Reading a nanobody interface with prophage Lp2 protein 24

The starting design is a 124-residue nanobody (VHH) that sits against a helical surface of prophage Lp2 protein 24 from Peptoniphilus, possibly a single domain of that protein. All structures and binding outcomes here are computed by a model, and none is measured.

Target: MIHKIVIKNRLPGMNEVINKNRVNKFAGARLKKETTEMIAWNIKAQMNGKIKNQIDITFKWHCKDKRRDKDNIMSAQKFIFDGLQMAGIIKNDGWNEVRNISHEFLMSGTEMVEIYMQEV

Starting design: QVQLQESGGGLVQAGGSLRLSCAASGRTSSIRIMGWFRQAPGKEREFVAAILLSYGVTYDADSVKGRFAISRDNAKNTVYLQMNSLKPEDTAVYYCAASRTTRPTERPEDFDYWGQGTQVTVSS

Here is the predicted structure of the unmutated complex.
């Protein structure tokens, strides 16, 4: 079974979290928390129930420009895994829950991410 | 220390529309989520829709999906419930609720503040 979630927001990467911490010591933690919460709400709006089987997950990142390196863009996967757990879709993001992780990048004129989860 | 005031209820014909409003006052900076519940006579209070105030992300109960839409105006500390294609089964007292929590929830016990309710009656 395959599940699809769309997050129609530009997600911060770890560089943005680090830069927020330079503003003050709590700003990065707040950015992480708020980002995770926003993602969990988007997941809850698009999915019901829990995935019990192991998944392969593909992140399809849509970008407006090339200003951020791909490793920074994809680092936002951490917030997505945390959001999946907060929304109750997956129990954990360990070896038993997640098999393969793939990232794709497109220049599509929007800032968004499509998340495909295939039950194995 | 947070007060919620609903308005916009009333009598409407089936197929019609209403827009409910809920204004929050008091110490509103602690509120993270606002939502709507409803209670028909003889039934338990039922989740309708909720919104995460910071990002404006919403979700709705399956029974109203596609017909109702929650929205916000953060400058006015107000949320709205646009109700379209109303059915007699939508007849209920509609309650505004607010929570200091940020996790998505449909449970009434997770909401800290409640309005007095506004009656919506849908005639056939």
């Amino acid at each position: 079974m395959i599940h699809k979630i769309v997050i129609k927001n530009r997600l911060p990467g770890m560089n943005e979290v680090i830069n927020k911490n330079r503003v003050n010591k709590f700003a990065g933690a707040r950015l992480k928390k708020e980002t995770t919460e926003m993602i969990a709400w988007n997941i809850k709006a698009q999915m019901n129930g829990k995935i019990k089987n192991q998944i392969d997950i593909t992140f399809k990142w849509h970008c407006k420009d090339k200003r951020r390196d791909k490793d920074n863009i994809m680092s936002a996967q951490k917030f997505i895994f945390d959001g999946l757990q907060m929304a109750g879709i997956i129990k954990n993001d360990g070896w038993n829950e997640v098999r393969n992780i793939s990232h794709e990048f497109l220049m599509s004129g929007t800032e968004m991410v499509e998340i495909y989860m295939q039950e194995v | 220390q947070v007060q919620l005031q609903e308005s916009g209820g009333g009598l409407v014909q089936a197929g019609g529309s209403l827009r409910l409003s809920c204004a929050a006052s008091g110490r509103t900076s602690s509120i993270r989520i606002m939502g709507w519940f409803r209670q028909a006579p003889g039934k338990e209070r039922e989740f309708v829709a909720a919104i995460l105030l910071s990002y404006g992300v919403t979700y709705d109960a399956d029974s109203v999906k596609g017909r109702f839409a929650i929205s916000r105006d953060n400058a006015k500390n107000t949320v709205y419930l646009q109700m379209n294609s109303l059915k007699p089964e939508d007849t209920a007292v509609y309650y505004c609720a607010a929570s200091r929590t940020t996790r998505p929830t449909e449970r009434p016990e997770d909401f800290d503040y409640w309005g007095q309710g506004t009656q919506v009656t849908v005639s056939s």

Residues are numbered sequentially along each chain, without an antibody numbering scheme. The binder surrounds the target's W41 with I33 from CDR1, A50, L52, V57 and Y59 from CDR2, and T102 and P104 from CDR3. Farther out, binder Y55 rests on target E34 and M38, and binder R103 on target M86. Each trial mutates the parent, meaning the best design so far.

Trial 1 makes Y59R and R103W. Binder Y59 lies against target W41, K44 and A45, and R103 against target M86. What follows when the two sites trade aromatic and charged character?

Prediction: A large loss, with no reliable pose for the complex. Arginine may sit poorly beside the target's positive K44, but the two mutations cannot be judged separately.

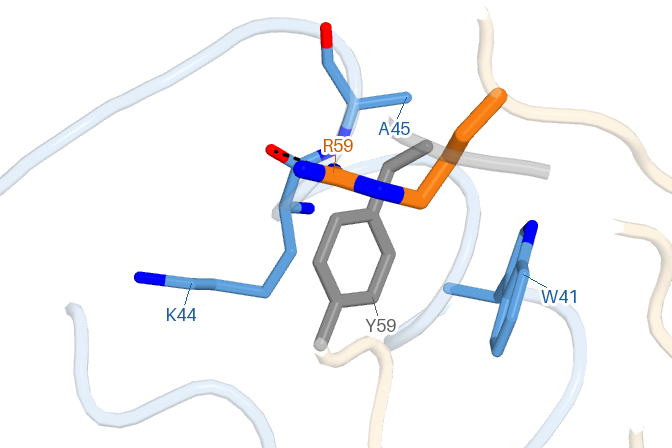
Y59R near target W41, K44 and A45, with the old side chain gray, the new one orange and target residues blue. Here and below, any dashes link polar atoms that lie close in one sampled model; the text goes by what most predictions agree on, which may be fewer bonds.

Trial 2 combines T102W and R103Y in CDR3. T102 touches and hydrogen bonds to target E37, and makes a backbone hydrogen bond with target W41; R103 touches target M86. How do two aromatic rings fare here?

Prediction: The pair is predicted to be strongly deleterious, and the model cannot place the binder with confidence. Crowding is plausible, though either ring could be responsible.

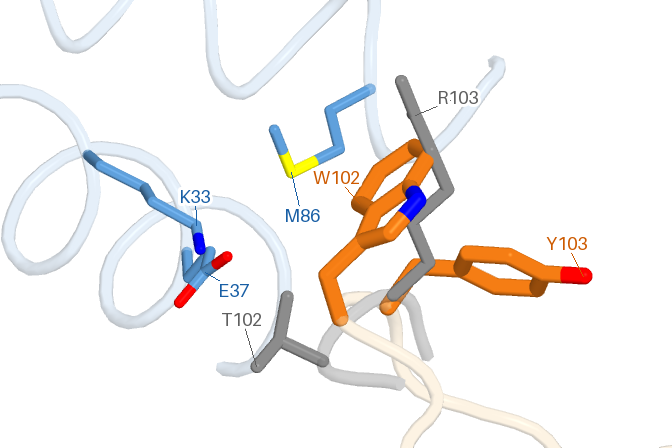
T102W and R103Y with target K33, E37 and M86.

Trial 3 tests V57I in CDR2, where valine touches target W41 and N42. What does one more carbon do?

Prediction: Predicted binding is greatly improved, and I57 joins the parent. It has the same neighbours, while binder L52 and T102 stop packing against target E37 and Y55 leaves target E34. These contacts do not explain the gain, though isoleucine may fill the space beside the tryptophan more snugly.

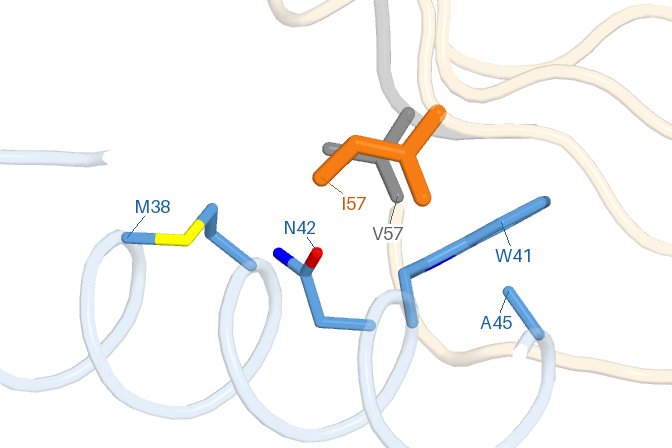
V57I with target M38, W41, N42 and A45.

Trial 4 pairs I33Y with Y59K. Both old residues touch target W41, and Y59 also covers target K44 and A45. How does the interface respond?

Prediction: A large loss is predicted, and no dependable pose emerges. Position 59 again trades its ring for a positive charge, but the bulkier residue at 33 could also be at fault.

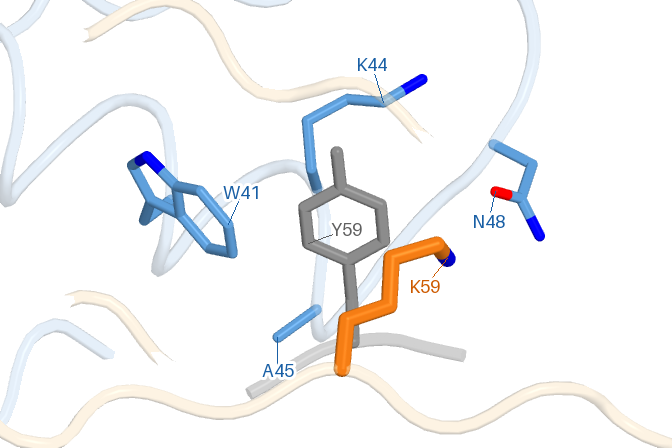
Y59K with target W41, K44, A45 and N48.

Trial 5 makes Y55F and T102A. In the parent, Y55 rests on target M38, and T102 hydrogen bonds with target E37 and, through backbone, W41. What is the effect of removing both hydroxyl groups?

Prediction: The pair is predicted to be beneficial, and both mutations are kept. F55 touches target E34 and M38, while A102 packs against E37 and retains the backbone bond. Binder R32 now forms a salt bridge with E37, although it also nears the target's positive K33, and binder R103 hydrogen bonds to the backbone of target M86. The salt bridge may replace threonine's lost bond, but neither mutation can take the credit alone.

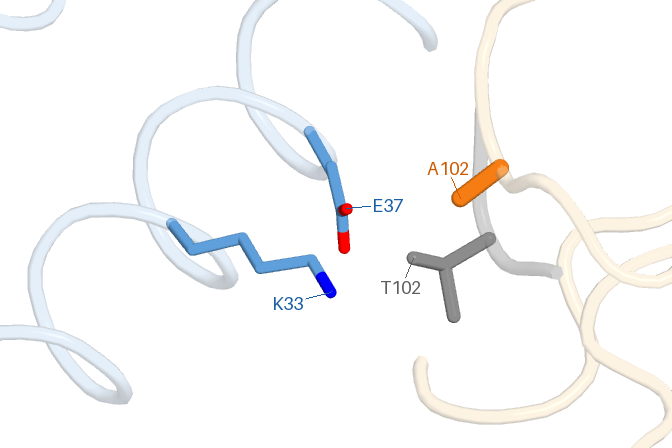
T102A with target K33 and E37.

Trial 6 introduces Y59G alone, removing the side chain that spans target W41, K44 and A45. How much does that ring matter?

Prediction: Predicted binding is sharply reduced. Glycine only grazes W41, binder I57 loses target N42, and a salt bridge between binder E106 and target K44 disappears. The tyrosine probably both covers this surface and steadies neighbouring contacts, which fits the earlier losses involving position 59.

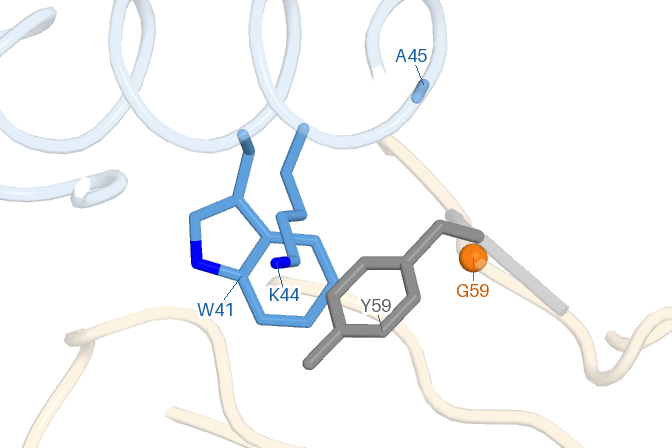
Y59G with target W41, K44 and A45.

Trial 7 tests L52R in CDR2. Leucine touches target W41, with the acidic target E37 nearby. What does a positive charge do here?

Prediction: The mutation is predicted to be strongly deleterious. R52 still touches W41 but gains no salt bridge. Binder R32 loses its pairing with E37, and binder I57 loses a contact with target M38. A long, charged side chain seems to disturb a site that leucine fits.

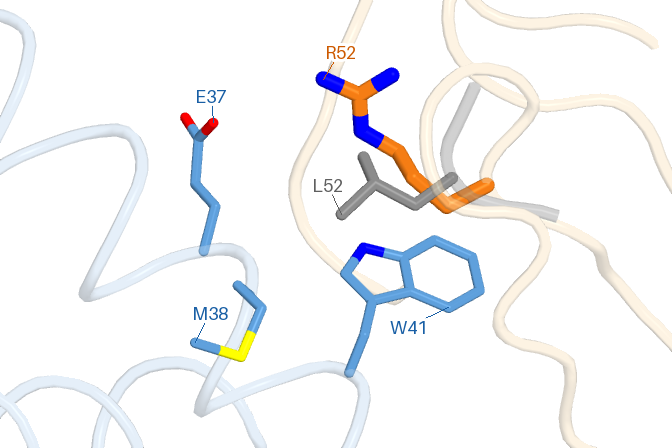
L52R with target E37, M38 and W41.

Trial 8 makes R32E in CDR1. The arginine pairs with target E37 but lies near target K33, a like charge. Which relationship counts for more?

Prediction: Reversing the charge gives a predicted loss. E32 sits close to the negative E37 and forms no bridge to K33. The attraction to E37 appears to outweigh arginine's repulsion from the lysine.

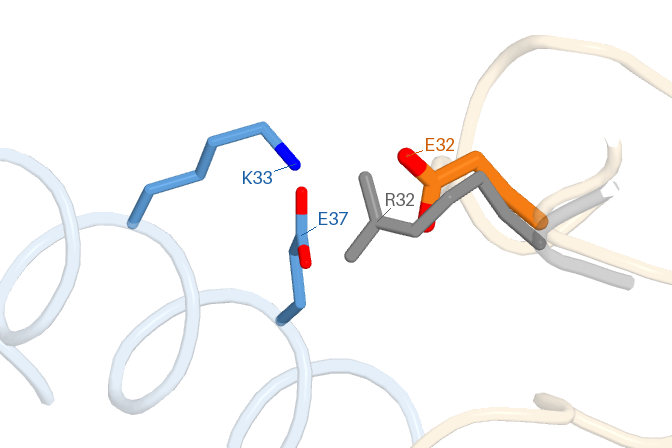
R32E with target K33 and E37.

Trial 9 tests F55K in CDR2, where phenylalanine lies against target E34 and M38. How does lysine fare between an acidic and a nonpolar neighbour?

Prediction: Predicted binding is reduced. K55 keeps contact with M38 but does not pair with E34. The methionine probably favors a nonpolar partner, and the new charge earns nothing in return.

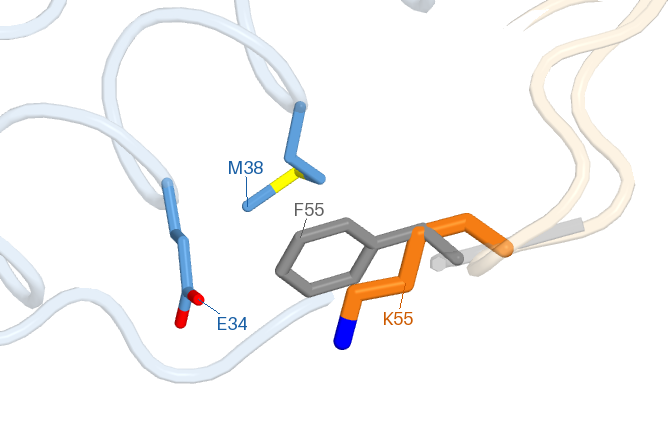
F55K with target E34 and M38.

Trial 10 replaces the same ring, against target E34 and M38, through F55L. What happens with a nonpolar side chain that is not aromatic?

Prediction: The mutation is predicted to be neutral, and the parent keeps F55. Leucine touches M38 but not E34, and binder I57 loses target N42. Since lysine also gives up E34 yet does worse, nonpolar character against M38 seems to be what matters.

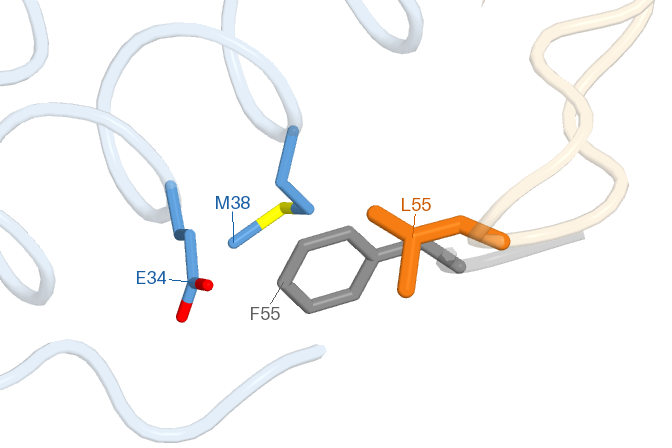
F55L with target E34 and M38.

Trial 11 combines I57L and P104F. I57 touches target M38, W41 and N42, while P104 in CDR3 nestles against target A40, W41, K44 and M86. What do the new shapes do?

Prediction: The result is a large predicted loss. L57 keeps its neighbours, but F104 reaches only W41 and K44. Binder R103 loses M86, and the bridge from binder E106 to K44 breaks. This suggests that replacing the compact, rigid proline unsettles CDR3, although I57L may contribute.

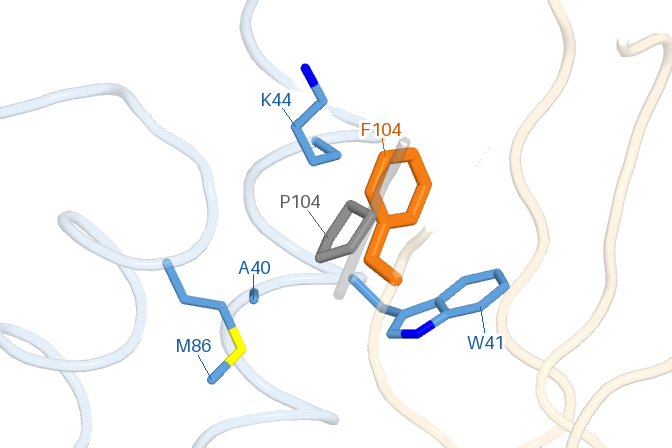
P104F with target A40, W41, K44 and M86.

Trial 12 tries L52Y, putting a ring where leucine touches target W41. How does the extra size play out?

Prediction: This mutation is predicted to be deleterious, even though Y52 reaches target E37 and M38 as well as W41. The broader contact does not explain the loss; the ring may simply fit less comfortably.

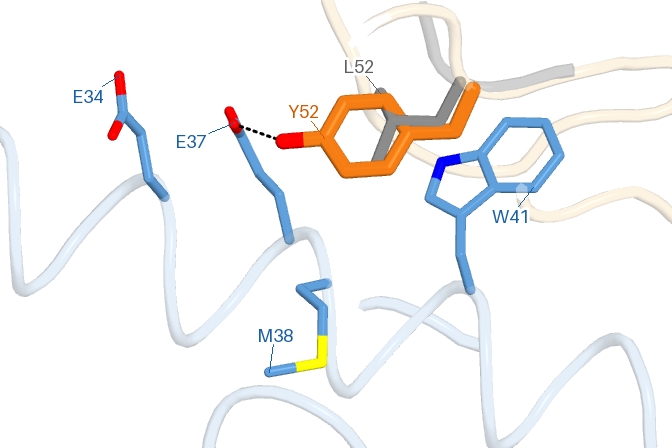
L52Y with target E34, E37, M38 and W41.

Trial 13 makes R32A and L52W. R32 bridges to target E37 near target K33, and L52 touches target W41. What comes of shrinking one and enlarging the other?

Prediction: Predicted binding is greatly reduced. A32 has no stable contact, while W52 touches target E37, M38 and W41. Binder D62 gains target N48, but binder I57 loses target M38 and N42, and binder Y59 loses target A45. Both the missing salt bridge and displacement by the large ring could contribute.

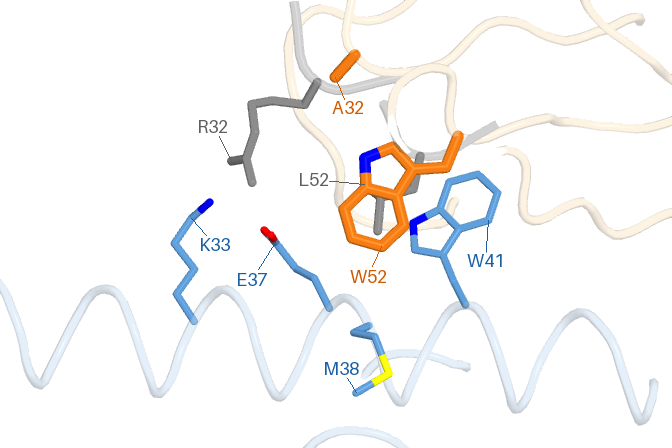
L52W and R32A with target K33, E37, M38 and W41.

Trial 14 tests L52G, leaving no side chain where leucine meets target W41. What does the open space do?

Prediction: A large loss, with the binder's placement left uncertain. A gap beside W41 and a more flexible CDR2 are both possible causes.

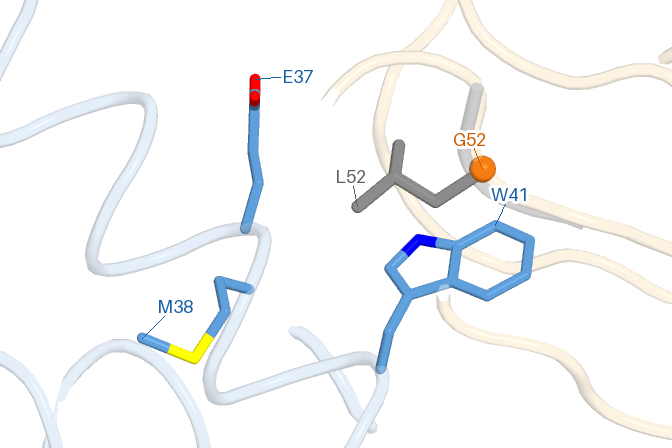
L52G, laid onto the parent's pose, with target E37, M38 and W41.

Trial 15 makes L52V, keeping a nonpolar side chain at the same contact with target W41. How does a slightly shorter one compare?

Prediction: Valine is predicted to be strongly deleterious and also yields no trustworthy pose. It branches closer to the backbone and may fall short of the tryptophan. With larger and smaller replacements all losing, this site appears to select for leucine's shape.

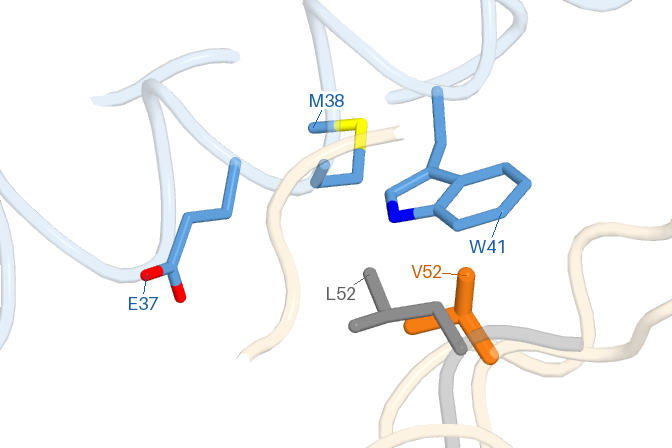
L52V with target E37, M38 and W41.

Trial 16 pairs I51M with T58D in CDR2. I51 only brushes target W41, and T58 only brushes target A45. What effect do such peripheral mutations have?

Prediction: There is a predicted gain, and both enter the parent. M51 still just grazes W41, and D58 lightly touches W41 and A45. The contacts explain little, and an effect on loop shape from either mutation is only a guess.

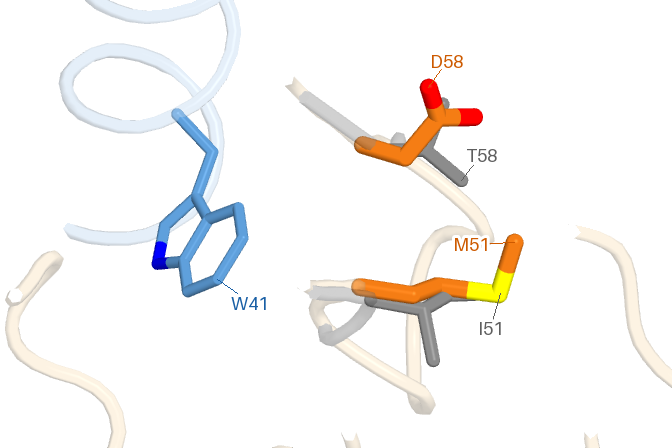
T58D and I51M with target W41.

Trial 17 combines L52Y and F55M. In this parent, L52 touches target E37 and W41, and F55 touches target E34 and M38. How do the mutations act together?

Prediction: Predicted binding is sharply reduced. Y52 leaves W41 for M38, and M55 lies against target L31, T35 and M38. Binder I57 loses M38, and binder Y59 loses target A45, suggesting that CDR2 has shifted. L52Y is already unfavorable alone in an earlier parent, so the role of F55M is unclear.

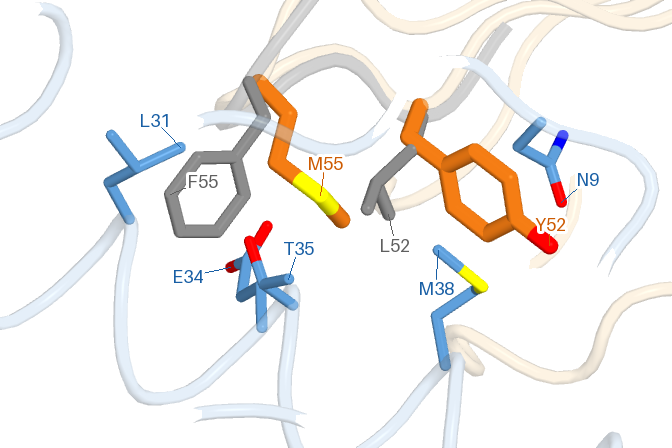
F55M and L52Y with target N9, L31, E34, T35 and M38, with the parent binder laid onto the new pose.

Trial 18 tests I33M in CDR1, where isoleucine touches target W41. What does an unbranched side chain change?

Prediction: Predicted binding is essentially unchanged, and I33 stays. Methionine also touches W41, so the site seems to accept another nonpolar residue of similar size.

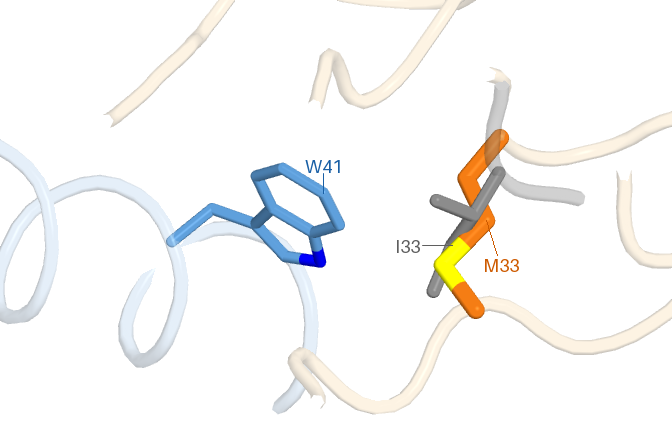
I33M with target W41.

The best design overall comes from trial 16 and carries I51M, Y55F, V57I, T58D and T102A. Its predicted binding is greatly improved over the start, and its interface is modelled with confidence.

Final design: QVQLQESGGGLVQAGGSLRLSCAASGRTSSIRIMGWFRQAPGKEREFVAAMLLSFGIDYDADSVKGRFAISRDNAKNTVYLQMNSLKPEDTAVYYCAASRTARPTERPEDFDYWGQGTQVTVSS

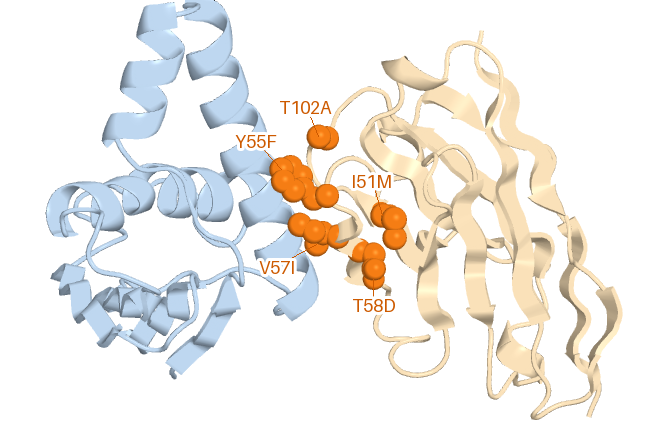
The whole final complex, with the target pale blue, the binder pale orange and side chains that differ from the start as orange spheres.

The predictions favor a closely fitted, largely nonpolar surround for target W41, built from binder I33, A50, L52, I57, Y59 and P104. Position 52 prefers leucine over every replacement tried, 57 prefers isoleucine to valine, and 59 does best with its tyrosine. Position 33 accepts isoleucine or methionine, and 55 accepts phenylalanine or leucine against target M38. A compact CDR3 with A102 and P104 is favored, as is the M51 and D58 pair, though none of these is tested alone.

At the rim, the predictions favor a positive residue at binder 32 to pair with target E37. The best model also pairs binder E106 with target K44 and hydrogen bonds framework D62 to target N48, though neither binder residue is varied. The changes to avoid are positive charge at 52 or 55, negative charge at 32, removal of the ring at 59, and any of the tested size changes at 52. Large aromatics at 102 to 104 also look risky, on the evidence of paired mutations.